User: The target is the ribosome-associated translation inhibitor RaiA from Catellatospora, possibly just one domain, and the binder is a 90-residue minibinder.

Target: MTSPVLADHPVQVRTYGRVPAELISYAARKVEVVLRHAPAPVLLVRIKLSHDRGAAPSEACVRVDVDVNGADVHVRAAAPTLIEAVDLMQRRLRARVQRVHRR

Starting design: MKVELKIAFDNFELLLTLDSLKELEEFLLGSGFLVVIYDGKPIAYPEEAYAALKKAKTDEERKEAIKKLVEEIFKKNGIKDVEVEFEEIN

This is the structural model for those sequences.
Amino acid sequence: MTSPVLADHPVQVRTYGRVPAELISYAARKVEVVLRHAPAPVLLVRIKLSHDRGAAPSEACVRVDVDVNGADVHVRAAAPTLIEAVDLMQRRLRARVQRVHRR
Amino acid sequence: MKVELKIAFDNFELLLTLDSLKELEEFLLGSGFLVVIYDGKPIAYPEEAYAALKKAKTDEERKEAIKKLVEEIFKKNGIKDVEVEFEEIN
Repeated sequence: MTSPVLADHPVQVRTYGRVPAELISYAARKVEVVLRHAPAPVLLVRIKLSHDRGAAPSEACVRVDVDVNGADVHVRAAAPTLIEAVDLMQRRLRARVQRVHRR
Repeated sequence: MKVELKIAFDNFELLLTLDSLKELEEFLLGSGFLVVIYDGKPIAYPEEAYAALKKAKTDEERKEAIKKLVEEIFKKNGIKDVEVEFEEIN
């Protein structure tokens, strides 16, 4: 499955501010790449995207919560751009998901 | 005042929060929204829904036109059971 909207598990995406649609898709795809290799069933994915262009310096933030068979995985990443924040989030998510003990 | 639009279908839920109804309108009209989100094929916007949006004079009329626009875009991509609702936020 290549589309995040056709995932086998519930996916919620919440955005704050002007978050381009392509970055929503980008973030969802980056999360799904990690979760295809999760050590246990994924039951729920929540992604929150924001970009505070009013702050100095501008800051983009990505937060991801994943339920891996009852184990709650939470990651946060911030960077000057959403692309950078999503890429950082993906690396952190992969590390955390790989450490999840099956439950 | 900020506005939030919920779009839900299948096991996917998207909640878009923007600073105004005007920003949301500009986002939806300019983004090719479904093409990017669902990796779908480009489609022409439905003329009737687009015309209704152009004629809207109140926020409620504009919200209804936006709901119909999103619903018709999803239907044209084969997604018939889409839920589109504006949420109230403080």

How does the design sit?

Reply: Its second strand pairs with the target's strand from Val11 to Tyr16 through backbone hydrogen bonds. Binder Glu4 and Glu23 form salt bridges with target Arg14 and Arg18, while binder Phe27, Phe33, Val36 and Ile37 cover the target between Val19 and Ile24. All structures and outcomes here are computed, and none is confirmed by experiment. Each trial mutates the binder and is compared with the baseline, the best design so far.

User: The first trial is E13H/L14Q/E23D/F33H. Glu13 hydrogen-bonds to target Val11, Gln12 and Val13, Leu14 touches Val13, Glu23 pairs with Arg18, and Phe33 meets Ala21. Is the variant predicted to outperform the baseline?

Reply: No, it is predicted to underperform badly, with no reliable placement on the target. Making two hydrophobic contacts polar may hurt, but no mutation is isolated.

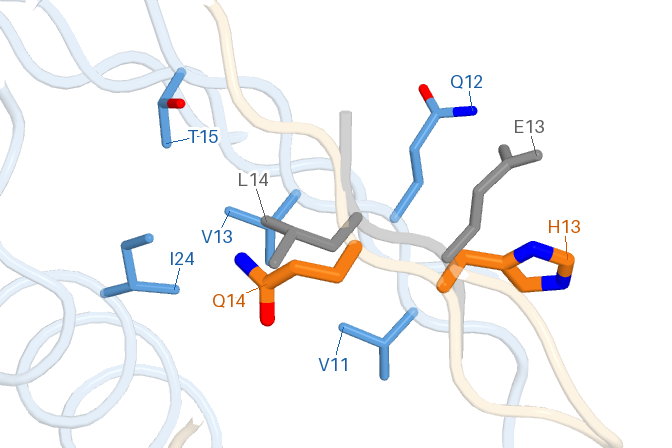
L14Q and E13H overlaid on the baseline pose near target Val11, Gln12 and Val13, with old side chains gray, new ones orange and target residues blue. The close-ups each come from a single predicted structure, whose polar contacts are dashed; the text counts only contacts that most of the models share.

User: L16Q changes a strand leucine lying against target Thr15. Is the prediction better, worse or a tie?

Reply: Worse. Gln16 still touches Thr15 and binder Glu13 gains packing with Gln12, but binder Leu15 and Leu18 lose theirs with Gln12 and Arg18. A polar amide here probably unsettles neighboring contacts.

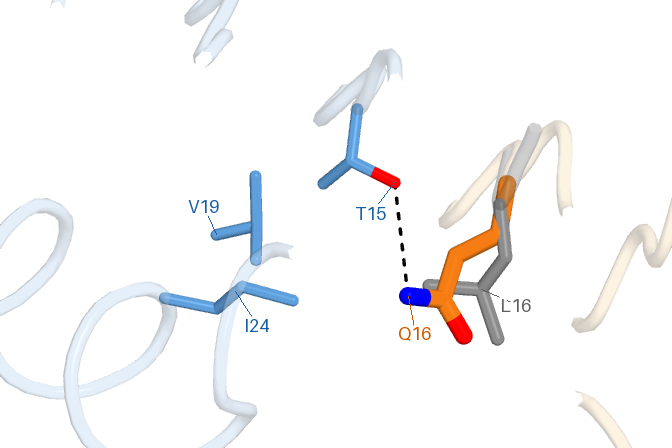
L16Q beside target Thr15, Val19 and Ile24.

User: In F12M/T17D/E26K/V36I, Phe12 covers target Val11 and Val13, Thr17 runs along Thr15 to Gly17, Glu26 grazes Arg18, and Val36 meets Ala21 and Glu22. Is the modelled hold as good as before?

Reply: No, it is far weaker, and the pose is uncertain. Aspartate favors strands less than threonine does, which could disturb the pairing.

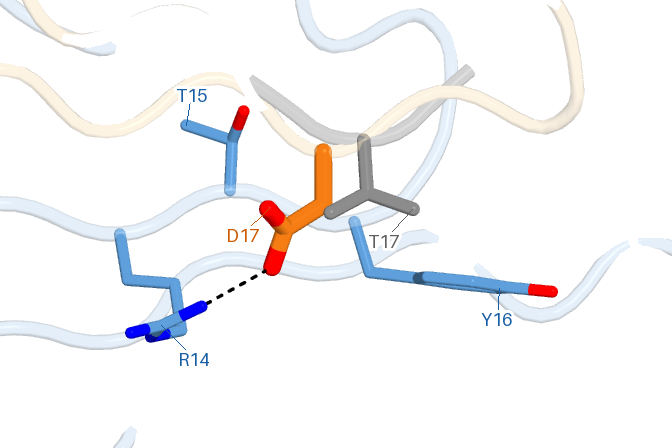
T17D near target Arg14, Thr15 and Tyr16.

User: E13Y replaces the glutamate bonded to target Gln12 and the backbone of Val11 and Val13. Should it beat the baseline in predicted binding?

Reply: No, it falls far short, with no dependable pose. Tyrosine could make the same backbone bonds, so the likely cause is its bulk, the lost charge or the lost bond to Gln12.

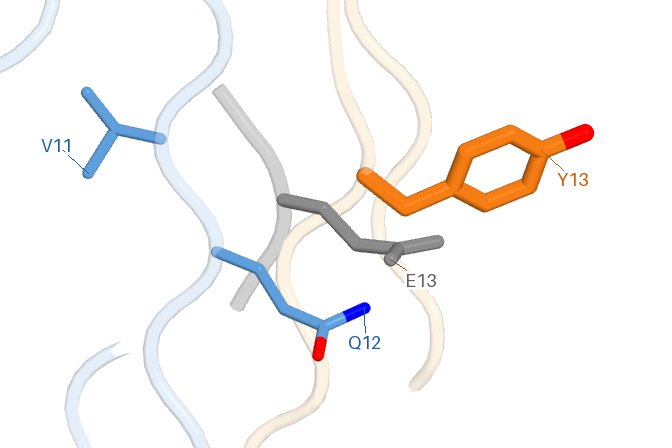
E13Y overlaid on the baseline pose by target Val11 and Gln12.

User: How would you tag N11F/F12S/L16F/E23R? Asn11 bonds to target Val11's backbone, Phe12 covers Val11 and Val13, Leu16 touches Thr15, and Glu23 pairs with Arg18.

Reply: Much worse in the prediction, which settles on no clear pose. Serine removes hydrophobic cover and Arg23 would face another positive charge, so either may contribute.

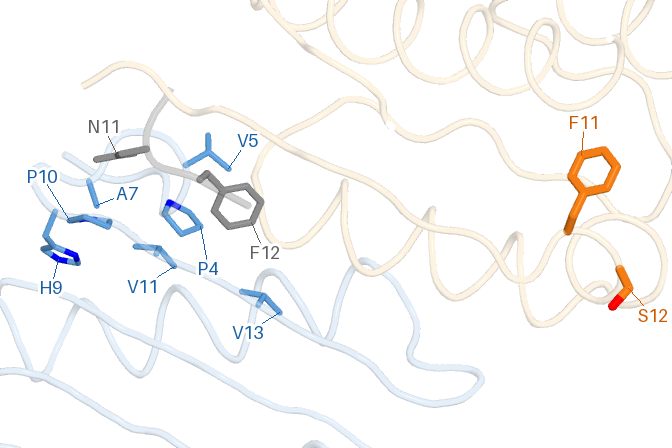
F12S and N11F overlaid on the baseline pose near target Pro10, Val11 and Val13.

User: N11T/E13I/T17L/V36W alters three residues bonded to the target's backbone between Val11 and Gly17, plus the valine against Ala21 and Glu22. Is it expected to hold on as well?

Reply: No, far less well, and its position is unresolved. Isoleucine cannot keep the side-chain bond to target Gln12, and tryptophan may crowd Ala21.

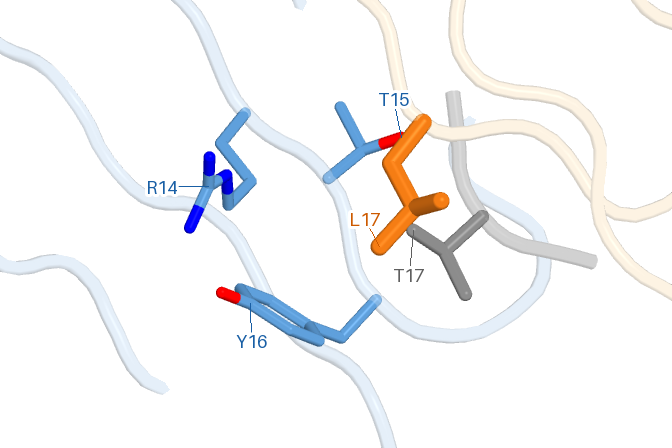
T17L beside target Arg14, Thr15 and Tyr16.

User: L16R returns to the leucine against target Thr15. Does it outperform the baseline in the prediction?

Reply: No, it underperforms by a wide margin. Arg16 hydrogen-bonds to Thr15 and Val19's backbone, but the binder shifts. Its Leu15 leaves Gln12, and its Thr17 loses both Tyr16 and the backbone bond to Gly17. As with glutamine, a polar group here seems to cost contacts along the strand.

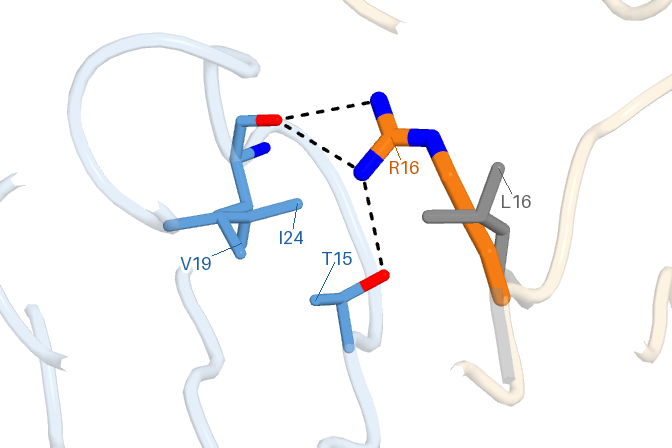
L16R among target Thr15, Val19 and Ile24.

User: In E23K/E26V/S31E/I37F, Glu23 pairs with target Arg18, Glu26 brushes it, Ser31 has no lasting contact, and Ile37 touches Ile24. Better, worse or tied?

Reply: Far worse, as predicted, without a trustworthy pose. Removing both acids near Arg18 and adding a lysine plausibly turns attraction into repulsion.

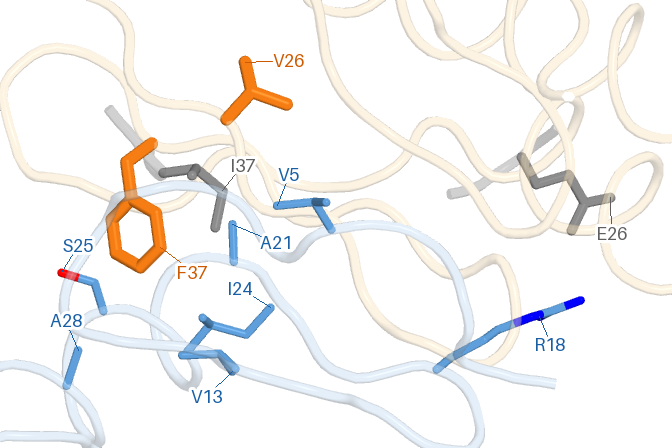
I37F and E26V with target Arg18, Ala21 and Ile24.

User: E4D/E13Q/L15E/E23Q changes the partners of target Arg14, Gln12 and Arg18, along with Leu15, which lies across Gln12 and Arg14. Does the predicted grip survive?

Reply: No, it weakens greatly, and no convincing complex emerges. The mutations look mostly mild, but together they may erode both salt bridges and Leu15's nonpolar packing.

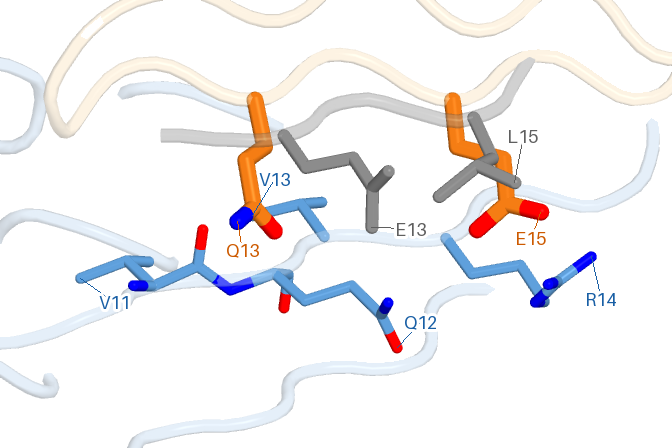
L15E and E13Q overlaid on the baseline pose along target Val11 to Arg14.

User: With E13K/L16Y/T17L/V36R, the old residues meet target Gln12, Thr15, Tyr16 and Ala21, respectively, among others. Is this expected to outperform the baseline?

Reply: No, it is expected to do far worse, and its placement is doubtful. Added positive charge may suit this arginine-bearing face poorly, though the cause is not isolated.

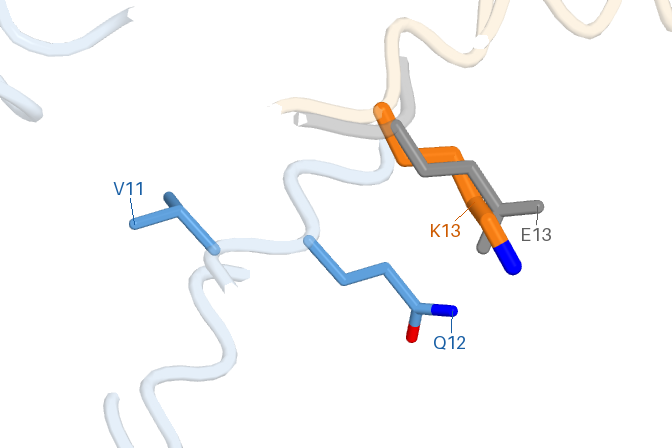
E13K overlaid on the baseline pose near target Val11 and Gln12.

User: For F9Q/L14A/L15S/I37L, Phe9 has no regular contact, Leu14 touches target Val13, Leu15 spans Gln12 and Arg14, and Ile37 meets Ile24. Which tag fits?

Reply: Predicted much worse, with no settled pose. Shrinking both leucines probably strips packing from both faces of the paired strands.

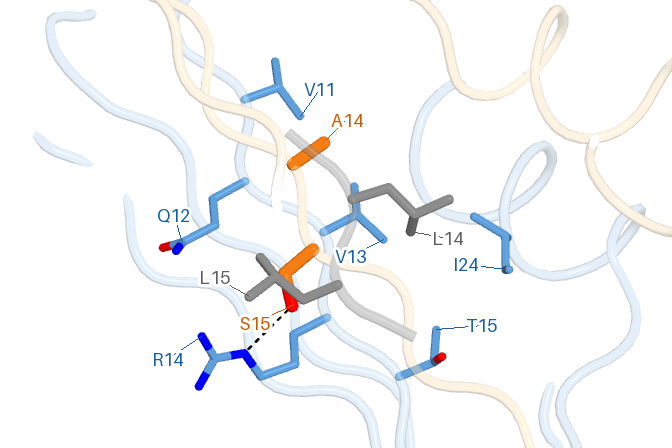
L15S and L14A beside target Gln12, Val13 and Arg14.

User: E4L/F12M/F33R/I37F replaces the acid paired with target Arg14 and hydrophobic residues against Val11, Val13, Ala21 and Ile24. Does the modelled variant hold on as well?

Reply: No, much less well, and it cannot be placed reliably. Leucine cannot form the salt bridge, and arginine may be a poor neighbor for Ala21.

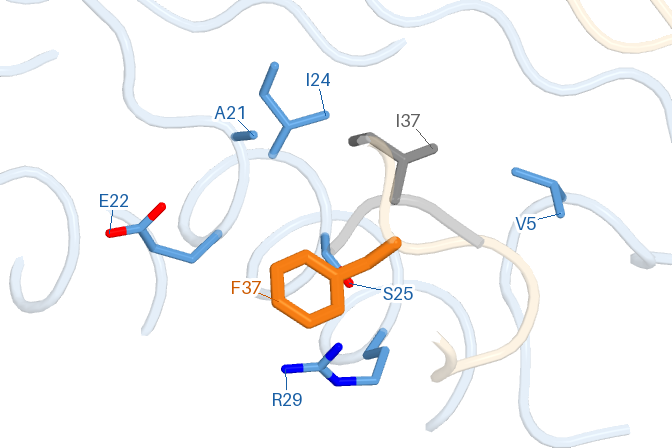
I37F overlaid on the baseline pose near target Ala21, Ile24 and Ser25.

User: In F12V/L16N/E23H/S31Y, Phe12 covers target Val11 and Val13, Leu16 touches Thr15, Glu23 pairs with Arg18, and Ser31 makes no consistent contact. Does predicted binding beat the baseline?

Reply: No, it trails far behind, with an uncertain pose. Another polar residue at 16 fits the earlier losses, but the other mutations could matter too.

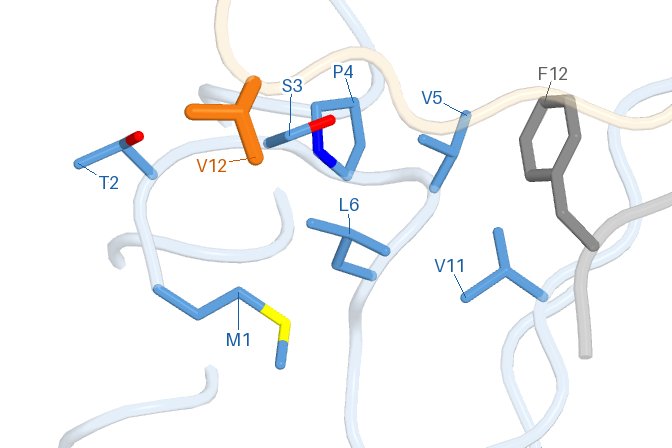
F12V overlaid on the baseline pose near target Pro4, Val5 and Val11.

User: F27R replaces the first-helix ring resting on target Val19 and Pro20. Better, worse or a tie?

Reply: Far worse in the prediction, with no credible pose. That nonpolar patch probably needs the ring, and nearby target Arg18 may repel an arginine.

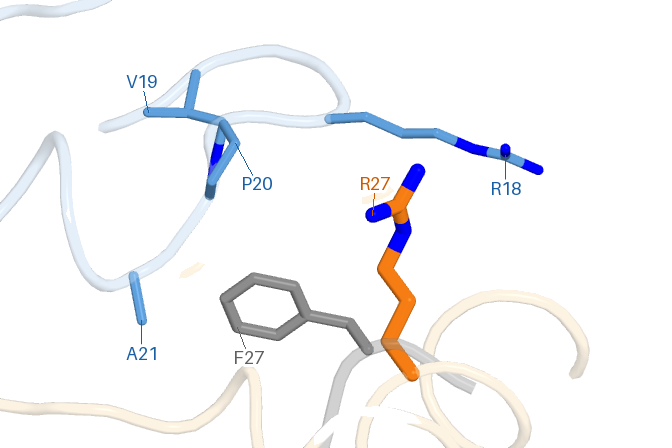
F27R overlaid on the baseline pose by target Arg18, Val19 and Pro20.

User: In F9Y/F12Y/E23Y/I37L, Phe9 has no stable contact, Phe12 covers target Val11 and Val13, Glu23 pairs with Arg18, and Ile37 touches Ile24. Is the predicted hold maintained?

Reply: No, it is weaker, and the binder sits differently. Tyr12 lies against target Val45 and Ile47, Tyr23 hydrogen-bonds to His51 and touches Arg53, Tyr9 skims Ala28, and Leu37 finds no steady partner. These contacts apparently do not make up for the original ones.

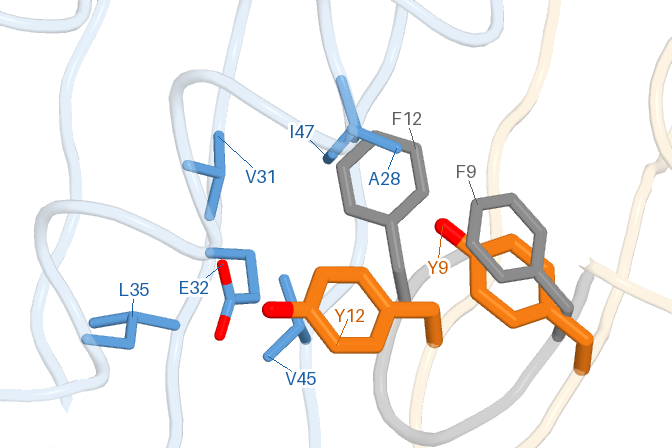
F12Y and F9Y near target Ala28, Val45 and Ile47, with the baseline binder overlaid on the variant's pose.

User: L15F changes the leucine that spans target Gln12 and Arg14 and bonds to the backbone of Val13 and Thr15. Is it predicted to outperform the baseline?

Reply: Yes, it is predicted to outperform, and it becomes the baseline. Phe15 keeps all those contacts, and binder Glu13 now touches target Pro10. A flat ring likely covers the long glutamine and arginine side chains better.

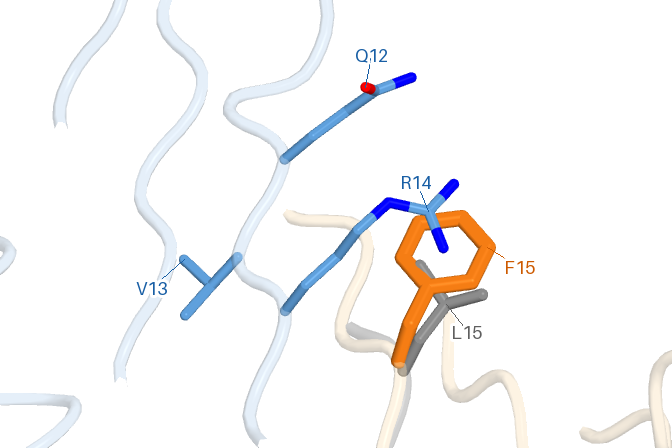
L15F against target Gln12, Val13 and Arg14.

User: In N11K/T17V/S31E/I43A, Asn11 bonds to target Val11's backbone, Thr17 bonds to Thr15 and Gly17 and touches Tyr16, and Ser31 and Ile43 lack steady contacts. What is the tag?

Reply: Predicted better, so all four carry forward. Lys11 keeps the backbone bond, reaches target Pro4 and Ala7, and hydrogen-bonds to Ala7's backbone. Val17 preserves threonine's contacts, Glu31 and Ala43 add none, and binder Leu16 loses Thr15. Lysine's reach and valine's strand preference may help, but neither is isolated.

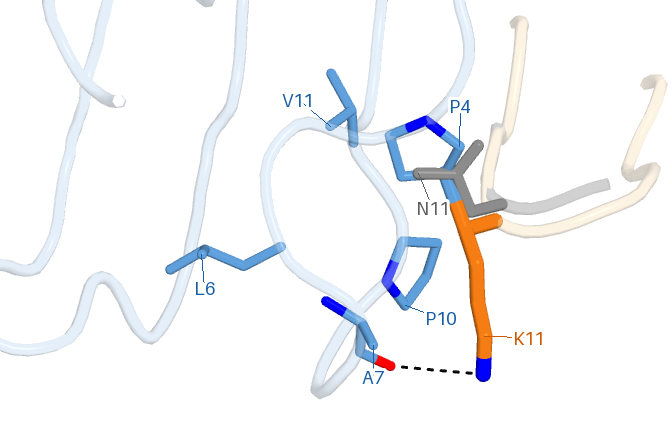
N11K near target Pro4, Ala7 and Val11.

User: F15Y adds a hydroxyl to the ring over target Gln12 and Arg14. Is it expected to hold on as well?

Reply: Yes, about as well, so the baseline keeps Phe15. Tyr15 retains the backbone bonds and Arg14 packing but loses Gln12. The ring against Arg14 may be what counts.

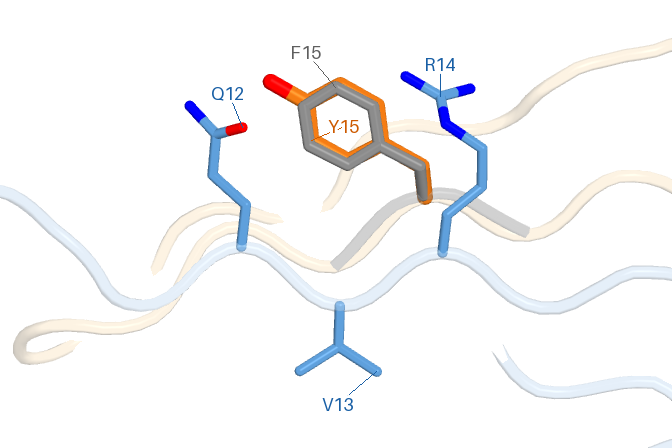
F15Y beside target Gln12, Val13 and Arg14.

User: For F27Y/L34G/V36P/K54R, baseline Phe27 touches target Arg18 and Val19, Val36 meets Ala21 and Glu22, and Leu34 and Lys54 have no lasting contact. Does this outperform the baseline in predicted binding?

Reply: Yes, it comes out ahead in the prediction, and all four are kept. Tyr27 retains the ring's contacts and hydrogen-bonds to Val19's backbone. Pro36 rests on Ala21 and Ile24, Gly34 brushes Ala21, Arg54 stays clear, and binder Ile37 gains a backbone bond to Ser25. The hydroxyl and a reshaped loop may share the credit.

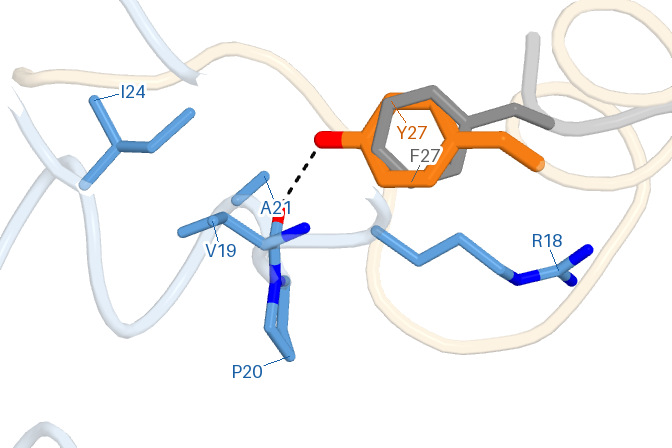
F27Y with target Arg18, Val19 and Pro20.

User: Which design is best overall, and what does this target want?

Reply: That last variant is best, with a confidently modelled interface and far better predicted binding than the start.

Final design: MKVELKIAFDKFELFLVLDSLKELEEYLLGEGFGVPIYDGKPAAYPEEAYAALRKAKTDEERKEAIKKLVEEIFKKNGIKDVEVEFEEIN

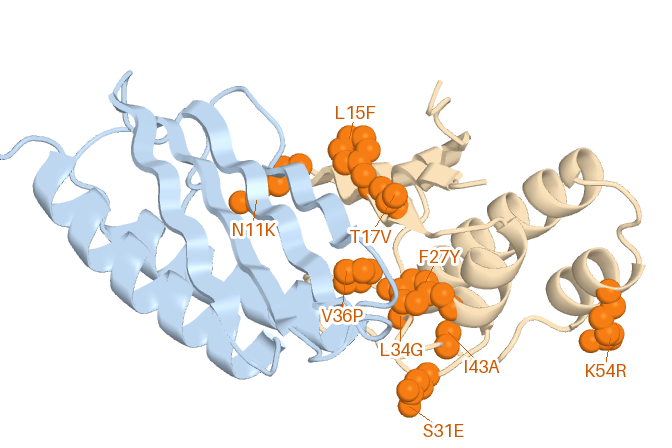
The final complex, with the target pale blue, the binder pale orange and side chains that differ from the start as orange spheres.

The predictions favor a binder strand paired with the target's backbone from Val11 to Gly17. Along it, they favor glutamate at binder position 13 beside target Gln12 and an aromatic ring at 15 over Arg14, with nonpolar residues at 12, 14, 16 and 18. Beyond the strand, they favor a ring at 27 against target Val19.

Lys11, Val17, Tyr27 and Pro36 belong to the best binder, though each has support only as part of a group. Its Glu4, Glu26 and Asp39 form salt bridges with target Arg14, Arg18 and Arg29, suggesting that acids suit this face.

The clearest things to avoid are tyrosine at 13, glutamine or arginine at 16, and arginine at 27. The predictions also caution against trading the strand pairing for new side-chain hydrogen bonds.